Scientist: A tyrosine stands out on a strand of the target, the chaperone NapD from Haemophilus influenzae, where the starting nanobody meets a sheet rich in valines and bordered by acidic loops.

The target sequence is: MNNTNLILENARDWHVVGLIVQGNPKKLSAIQTALLAIEHTEIPTLDEKLGKFVVVMQSNDQHLLLEKMESVKDIDGVINVSLVYHEQDEQNK

The starting binder is: QLQLVESGGGLVQAGGSMRLSCAASRNIELSTMGWHRQAPGKQRELVAKIFIKYTNYADSVKGRFTISRDNTKNTVYLQMNSLKVEDTAVYYCAAFELFTEERYWGQGTQVTVSS

In silico complex, binder last:
Amino acid sequence: MNNTNLILENARDWHVVGLIVQGNPKKLSAIQTALLAIEHTEIPTLDEKLGKFVVVMQSNDQHLLLEKMESVKDIDGVINVSLVYHEQDEQNK
Amino acid sequence: QLQLVESGGGLVQAGGSMRLSCAASRNIELSTMGWHRQAPGKQRELVAKIFIKYTNYADSVKGRFTISRDNTKNTVYLQMNSLKVEDTAVYYCAAFELFTEERYWGQGTQVTVSS
Repeated sequence: MNNTNLILENARDWHVVGLIVQGNPKKLSAIQTALLAIEHTEIPTLDEKLGKFVVVMQSNDQHLLLEKMESVKDIDGVINVSLVYHEQDEQNK
Repeated sequence: QLQLVESGGGLVQAGGSMRLSCAASRNIELSTMGWHRQAPGKQRELVAKIFIKYTNYADSVKGRFTISRDNTKNTVYLQMNSLKVEDTAVYYCAAFELFTEERYWGQGTQVTVSS
């Protein structure tokens, strides 16, 4: 098995997306918990006054990543989800 | 409004190094920061960008250029090593504010690499 090729291929195909999630200010803790339950998802920043989260999701499977992003819209209390960062195959700006 | 001011450009010999700085007029922690360049007669192209801790580079500069930022100084850097004549361009700092989704540009700094 060629581990070097697997490592390089995963690094090159790894997708990172950044989302802005806006939610009901009264449900922020529940939204945060639901977001962090999604695999490979982190929340670098939350602005409680604006009710907005910066959310980072990662995957080596673009279709799975899209499904994870769509699932955020179904979290109780989420008002809006905006894609603000996407890295793929160094060709994406 | 966010103002971006580039500095550090100039003339350098091929194989040399140069560091560009971009001073922002306010906090950039919630911004994706980047460097773009435009050579004469060519379209502006992305060189490097940094989102939180994630960095991305154009293939033509990978291994030679490094983007970094210091949020305490509201400053973004581009360290350019092993410079080539084809790196000659005007380099622009760019910011994309995450919560407002607004994009800002600096006025640019000239980098000229002589053979």

Colleague: All structures and outcomes here come from computation rather than experiment. Numbering runs sequentially along each chain, not by an antibody scheme. Each trial alters the binder, starting from the best design so far.

Scientist: What does Leu98Val, in CDR3, do?

Colleague: It probably comes out behind in the prediction. The shorter valine still meets target Val84, but the pose shifts, and binder Phe51 loses target Gly18 and Val56. Leucine's reach may help seat the binder, and it stays.

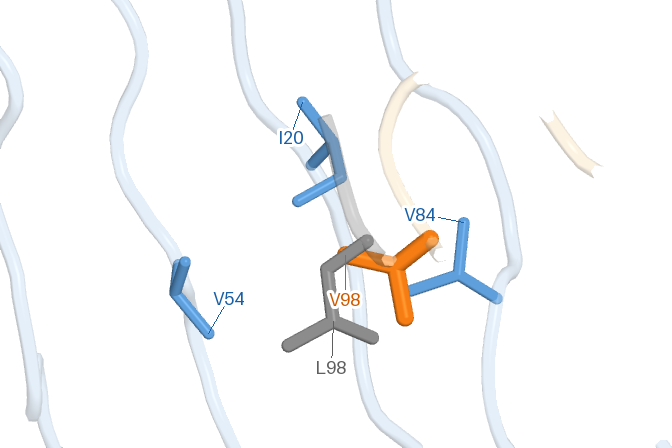
Leu98Val near target Ile20, Val54 and Val84, with the old side chain gray, the new one orange and target residues blue. Here and below, any dashes link polar atoms that lie close in one sampled model; only those that persist from model to model count as bonds in the text.

Scientist: What about Thr32Met in CDR1 together with Lys49Ile in CDR2?

Colleague: The pair is predicted to impair binding. Both original residues lie against that tyrosine, target Tyr85, and with these more hydrophobic replacements the binder cannot be placed reliably. Neither substitution can be blamed individually, and both are dropped.

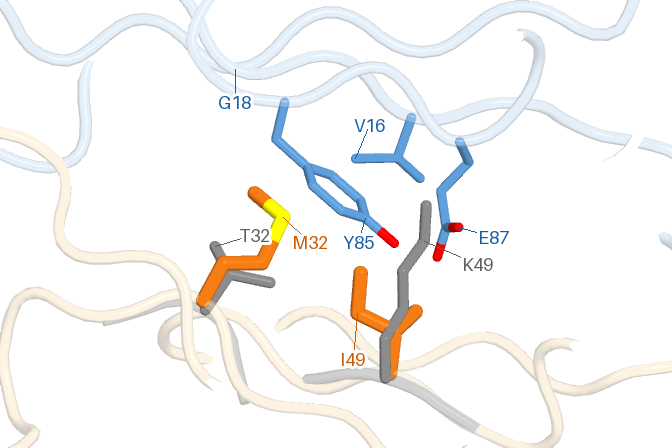
Thr32Met and Lys49Ile near target Tyr85 and Glu87, with the old binder laid onto the new pose.

Scientist: And Asn56Lys, in CDR2?

Colleague: It comes out behind in the prediction. The asparagine rests against target Glu87, so a positive charge might seem attractive, yet lysine leaves the binding arrangement uncertain. The contacts do not explain why, and asparagine stays.

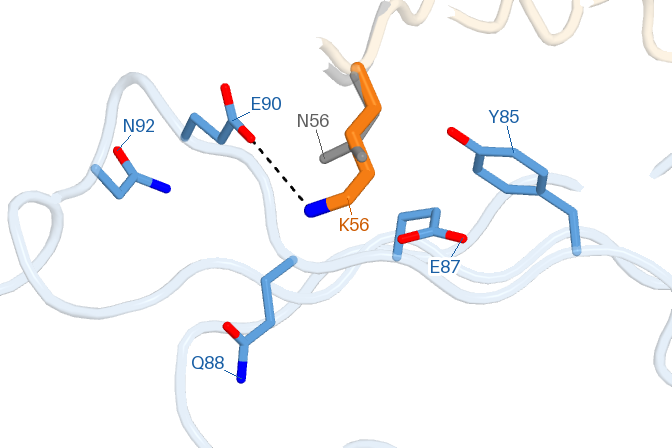
Asn56Lys near target Tyr85, Glu87 and Glu90.

Scientist: How does Phe96Val fare in CDR3?

Colleague: Predicted binding is about the same. The ring lies against target Val84, whereas the smaller valine finds no steady partner. Binder Tyr54 and Phe99 gain contacts with target Tyr85 and Thr45 respectively, perhaps compensating. A tie is not carried forward.

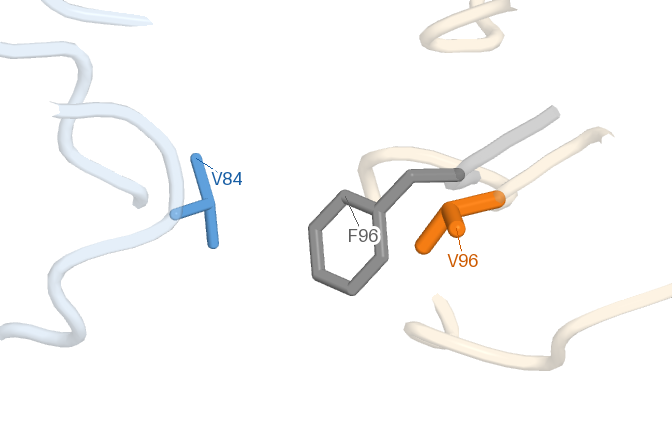
Phe96Val beside target Val84.

Scientist: What happens with Glu101Leu, in the same loop?

Colleague: It comes out level in the prediction. Glutamate leans on target Val84, while leucine only grazes it, and binder Phe96 loses that valine too. Binder Leu98 gains target Ile20, but the extra hydrophobicity brings no evident net benefit.

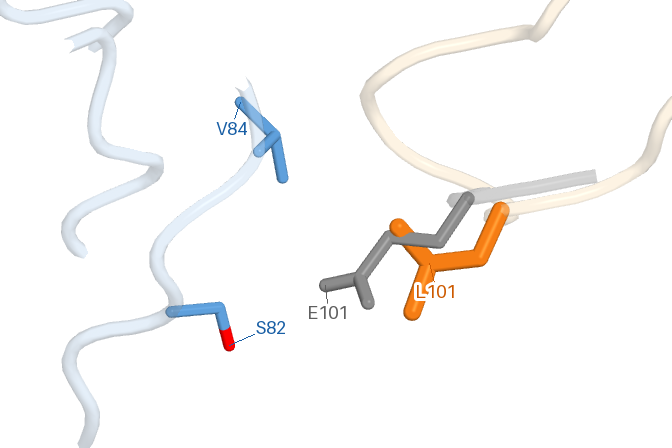
Glu101Leu near target Ser82 and Val84.

Scientist: What does Leu30Asp do in CDR1?

Colleague: It is predicted to improve binding greatly, giving a new best design so far. Leucine rests against target Thr45, which aspartate only brushes. Meanwhile binder Phe99 trades target Ile20 for Thr45 and Leu46. A small charged residue may suit this polar spot and let CDR3 settle differently, though the contacts hardly explain so large a gain.

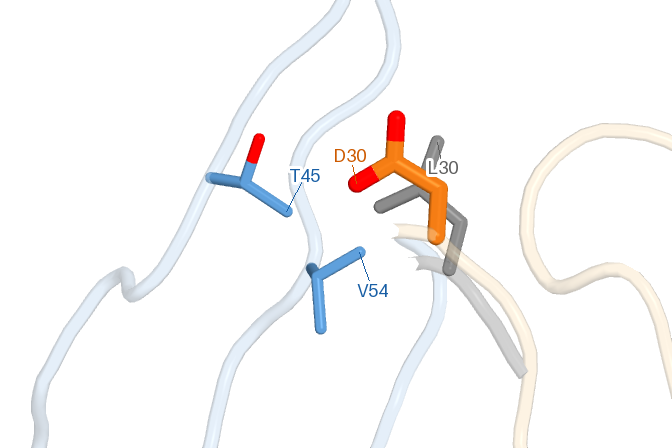
Leu30Asp near target Thr45 and Val54.

Scientist: And Thr55His, in CDR2?

Colleague: The prediction is essentially unchanged. Threonine skims target Asp89, and the larger histidine makes only glancing contact with target Tyr85, Asp89 and Gln91. The position seems peripheral, and threonine stays.

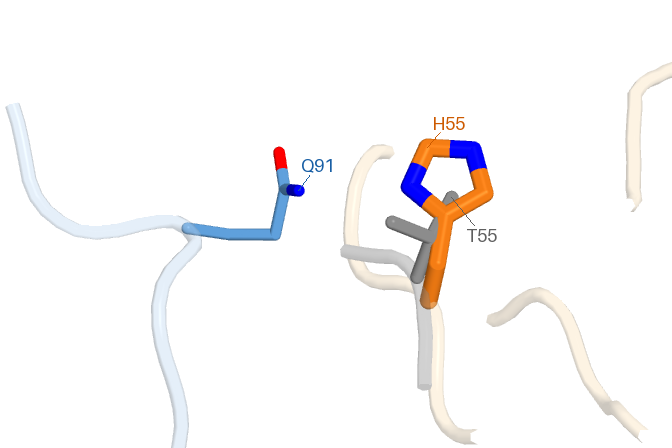
Thr55His beside target Gln91.

Scientist: What comes of Asp30Gln?

Colleague: It is predicted to impair binding. Like aspartate, glutamine scarcely reaches target Thr45, and a new hydrogen bond from binder Lys49 to the backbone of target His86 does not make up the difference. Polarity alone seems insufficient, so aspartate's shortness or charge may matter. Aspartate is kept.

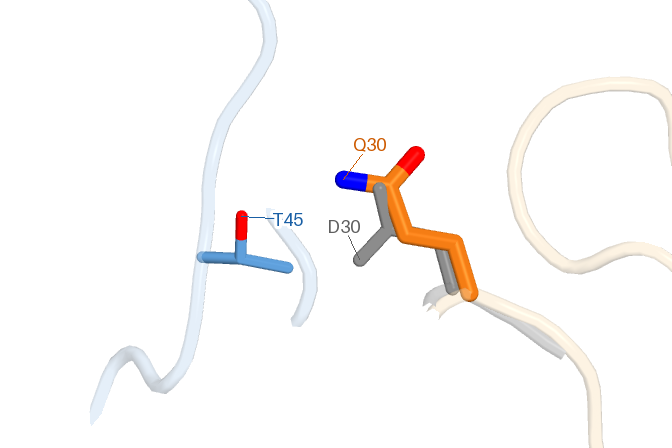
Asp30Gln beside target Thr45.

Scientist: How about Asn56Asp?

Colleague: It ties in the prediction and is set aside. The similarly shaped aspartate keeps the contact with target Glu87, although both are acidic. Elsewhere, binder Glu101 exchanges its hydrogen bond to target Ser82 for a salt bridge with target Lys52, possibly an even trade.

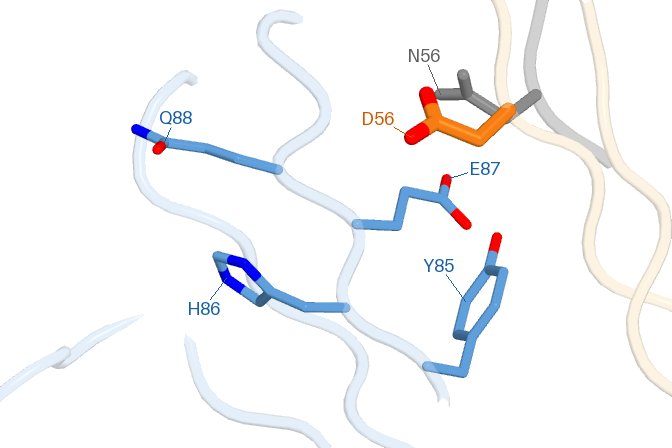
Asn56Asp near target Tyr85, Glu87 and Gln88.

Scientist: What does the trial of Phe51Leu, in CDR2, show?

Colleague: It comes out far behind in the prediction. The ring covers target Gly18, Val54, Val56 and Tyr85, and with leucine no dependable pose emerges. Glycine has no side chain, so it probably leaves a hollow in the sheet that a broad ring fills better than a branched chain. Phenylalanine stays.

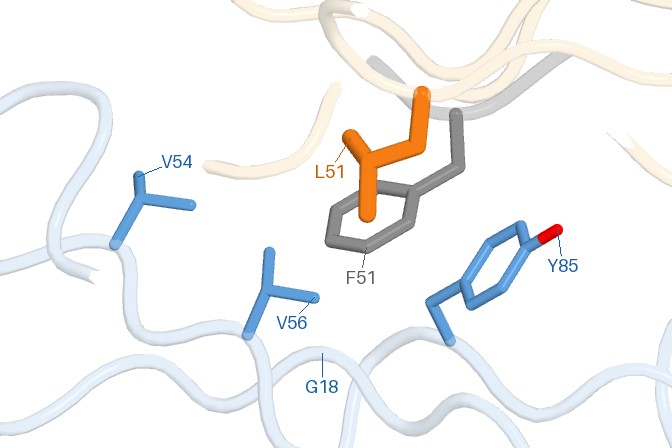
Phe51Leu among target Gly18, Val54, Val56 and Tyr85.

Scientist: And Phe99Ser, in CDR3?

Colleague: That is predicted to impair binding severely and is rejected. Phenylalanine spreads over target Thr45, Leu46, Asp47, Lys52 and Val54, while its backbone hydrogen-bonds to that lysine. With serine the binder's placement becomes uncertain, presumably because a small polar group cannot replace so much packing surface.

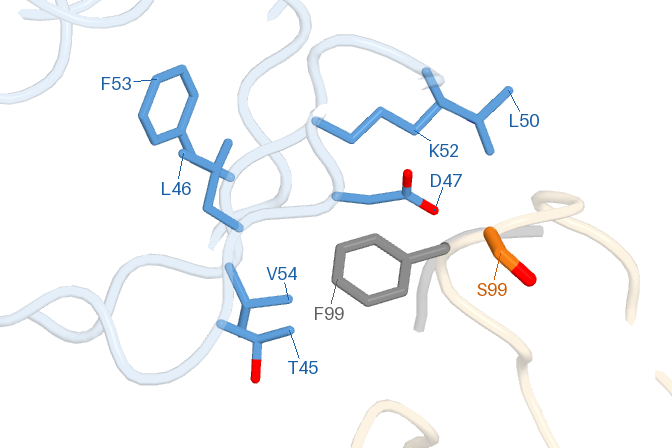
Phe99Ser near target Thr45, Asp47, Lys52 and Val54.

Scientist: What if the substitution is Phe99Leu?

Colleague: It comes out behind in the prediction, though less so than serine. Leucine keeps the backbone bond to target Lys52 and the contact with Asp47 but loses the ring's other packing. Hydrophobicity apparently does only part of the job, so the ring remains.

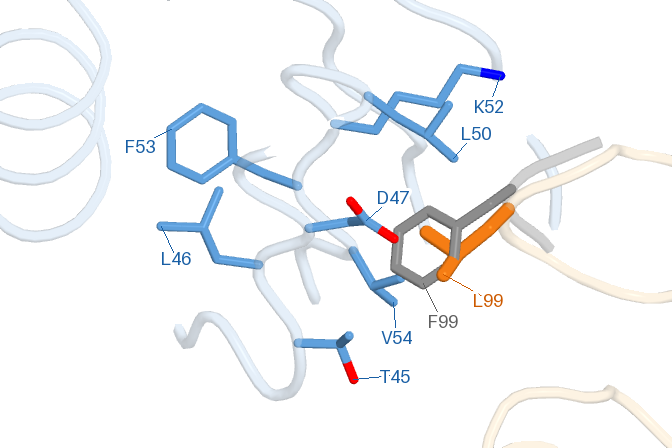
Phe99Leu near target Thr45, Asp47, Lys52 and Val54.

Scientist: How does Asn56Met fare?

Colleague: Predicted binding hardly moves. Methionine lies against target Asn92 instead of Glu87, and binder Asp59 meets target Glu90, bringing like charges together. Added packing and repulsion may cancel, and asparagine stays.

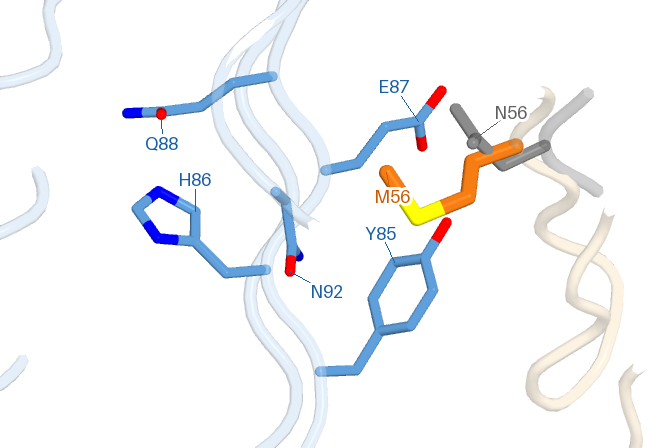
Asn56Met near target Glu87 and Asn92.

Scientist: What about Ile52Tyr combined with Asn56Asp, both in CDR2?

Colleague: Together they are predicted to improve binding, and both enter the best design so far. Tyrosine keeps isoleucine's contact with target Pro44 and extends to target Val54, while aspartate stays against target Glu87 despite their like charges. Binder Thr32 gains target Tyr85, and binder Phe99 regains target Ile20. Since Asn56Asp alone makes little difference, the tyrosine's longer reach is the likelier cause, though the two may cooperate.

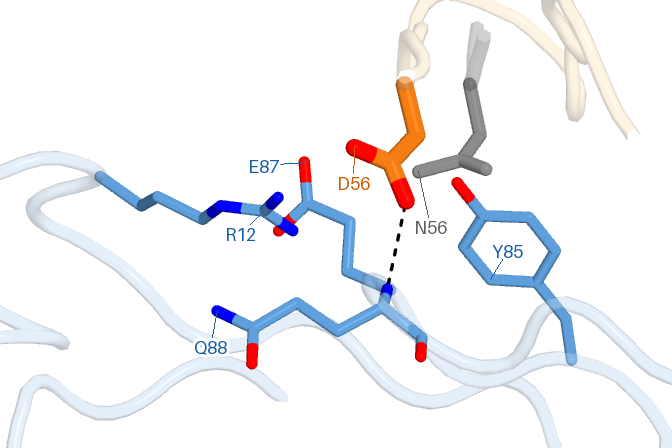
Asn56Asp near target Arg12, Tyr85, Glu87 and Gln88.

Scientist: And Leu98Val with Arg103Leu, both in CDR3?

Colleague: This pair comes out behind in the prediction and is dropped. Valine keeps target Val84 but swaps target Val54 for Ile20. Arginine lies against target Asn92 and hydrogen-bonds to its backbone, whereas leucine's side chain cannot make that bond and finds no lasting contact. Either substitution could contribute.

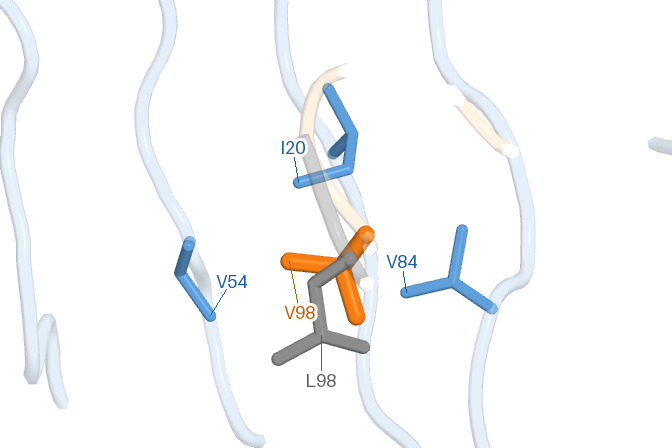
Leu98Val near target Ile20, Val54 and Val84.

Scientist: What does Lys53Arg do in CDR2?

Colleague: It comes out ahead in the prediction and joins the best design so far. Lysine hardly reaches target Glu42, but arginine forms a salt bridge with it. Its longer side chain and flat guanidinium group probably meet the carboxylate more readily.

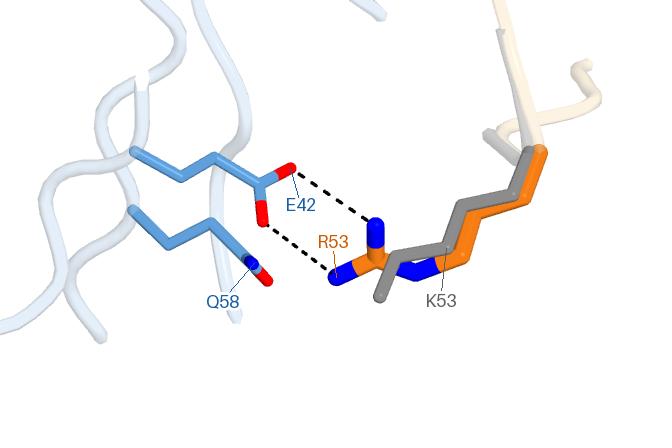
Lys53Arg near target Glu42 and Gln58.

Scientist: How about Phe96Gln?

Colleague: It is predicted to impair binding greatly, so phenylalanine stays. The ring now contacts target Val84 and Lys93, and glutamine holds neither. Binder Arg103 also loses its bond to the backbone of target Asn92, though new polar contacts appear elsewhere. Valine is tolerated in the starting design, so either nonpolar character matters here or the ring matters more in this later design.

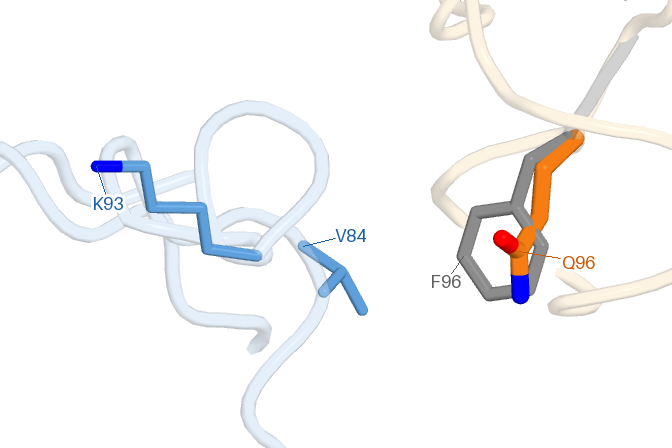
Phe96Gln near target Val84 and Lys93.

Scientist: What happens with Arg53Glu?

Colleague: It falls behind in the prediction. The salt bridge with target Glu42 gives way to neighboring negative charges, which supports the inference that charge pairing helps here. Arginine is retained.

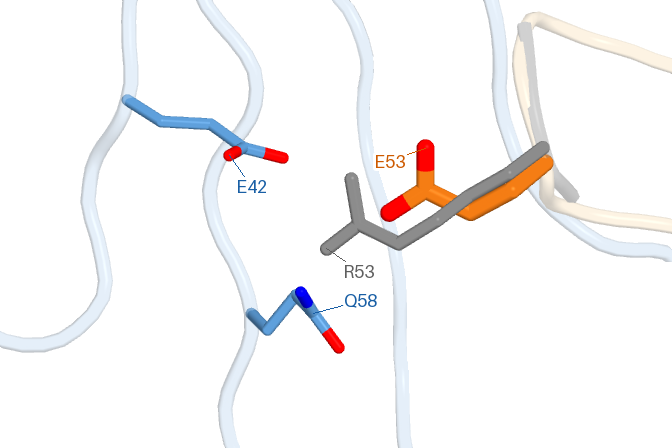
Arg53Glu near target Glu42 and Gln58.

Scientist: And Asp30Tyr?

Colleague: It comes out far behind in the prediction and is discarded. Aspartate by now rests against target Thr45, and tyrosine adds target Pro44. However, binder Tyr52 loses target Val54, binder Phe99 loses target Ile20, and binder Glu101 loses target Val84. The bulky ring seems to gain local contact at the expense of packing across the sheet.

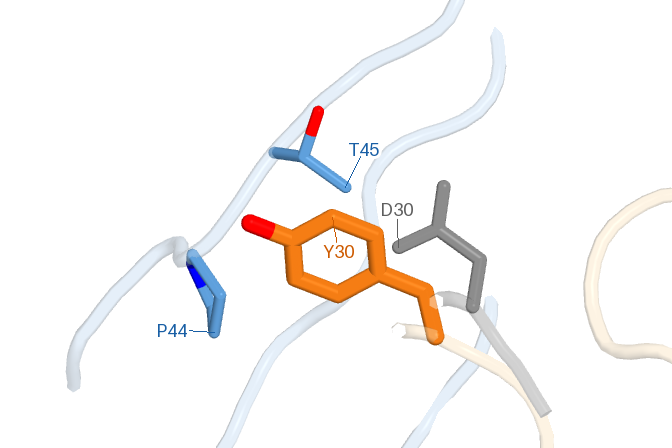
Asp30Tyr near target Pro44 and Thr45.

Scientist: Which design is best overall?

Colleague: The one carrying Leu30Asp, Ile52Tyr, Lys53Arg and Asn56Asp. It is predicted to bind far better than the start, with a confidently modelled interface.

Its sequence is: QLQLVESGGGLVQAGGSMRLSCAASRNIEDSTMGWHRQAPGKQRELVAKIFYRYTDYADSVKGRFTISRDNTKNTVYLQMNSLKVEDTAVYYCAAFELFTEERYWGQGTQVTVSS

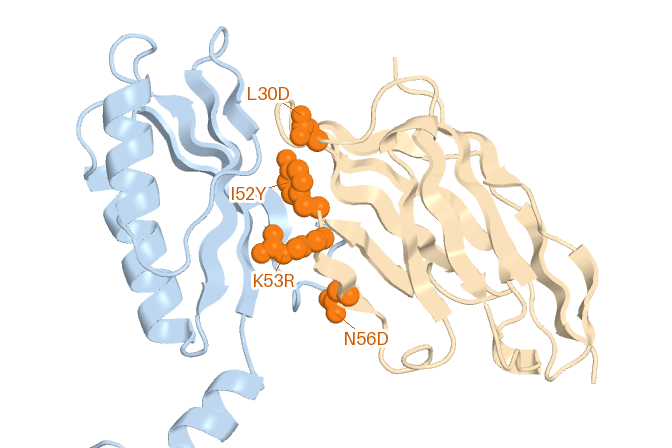
The whole final complex, with the target pale blue, the binder pale orange and side chains that differ from the start as orange spheres.

Scientist: So what does this target want from a binder?

Colleague: The predictions favor aromatic rings across the sheet, above all binder Phe51 over target Gly18, Val56 and Tyr85, and binder Phe99 against target Ile20, Thr45, Asp47, Lys52 and Val54. Binder Tyr52, Phe96 and Leu98 extend that packing over target Pro44, Val54 and Val84. Binder Tyr54 hydrogen-bonds to target Glu42 and Gln58, although no trial tests it.

Around this core, they favor a small acidic residue at binder position 30 and arginine at 53, facing target Glu42. Binder position 56 accepts asparagine, aspartate or methionine. In the binder, they argue against shrinking the rings at 51 and 99, and against larger neutral residues at 30, glutamate at 53, lysine at 56, glutamine at 96 and probably valine at 98.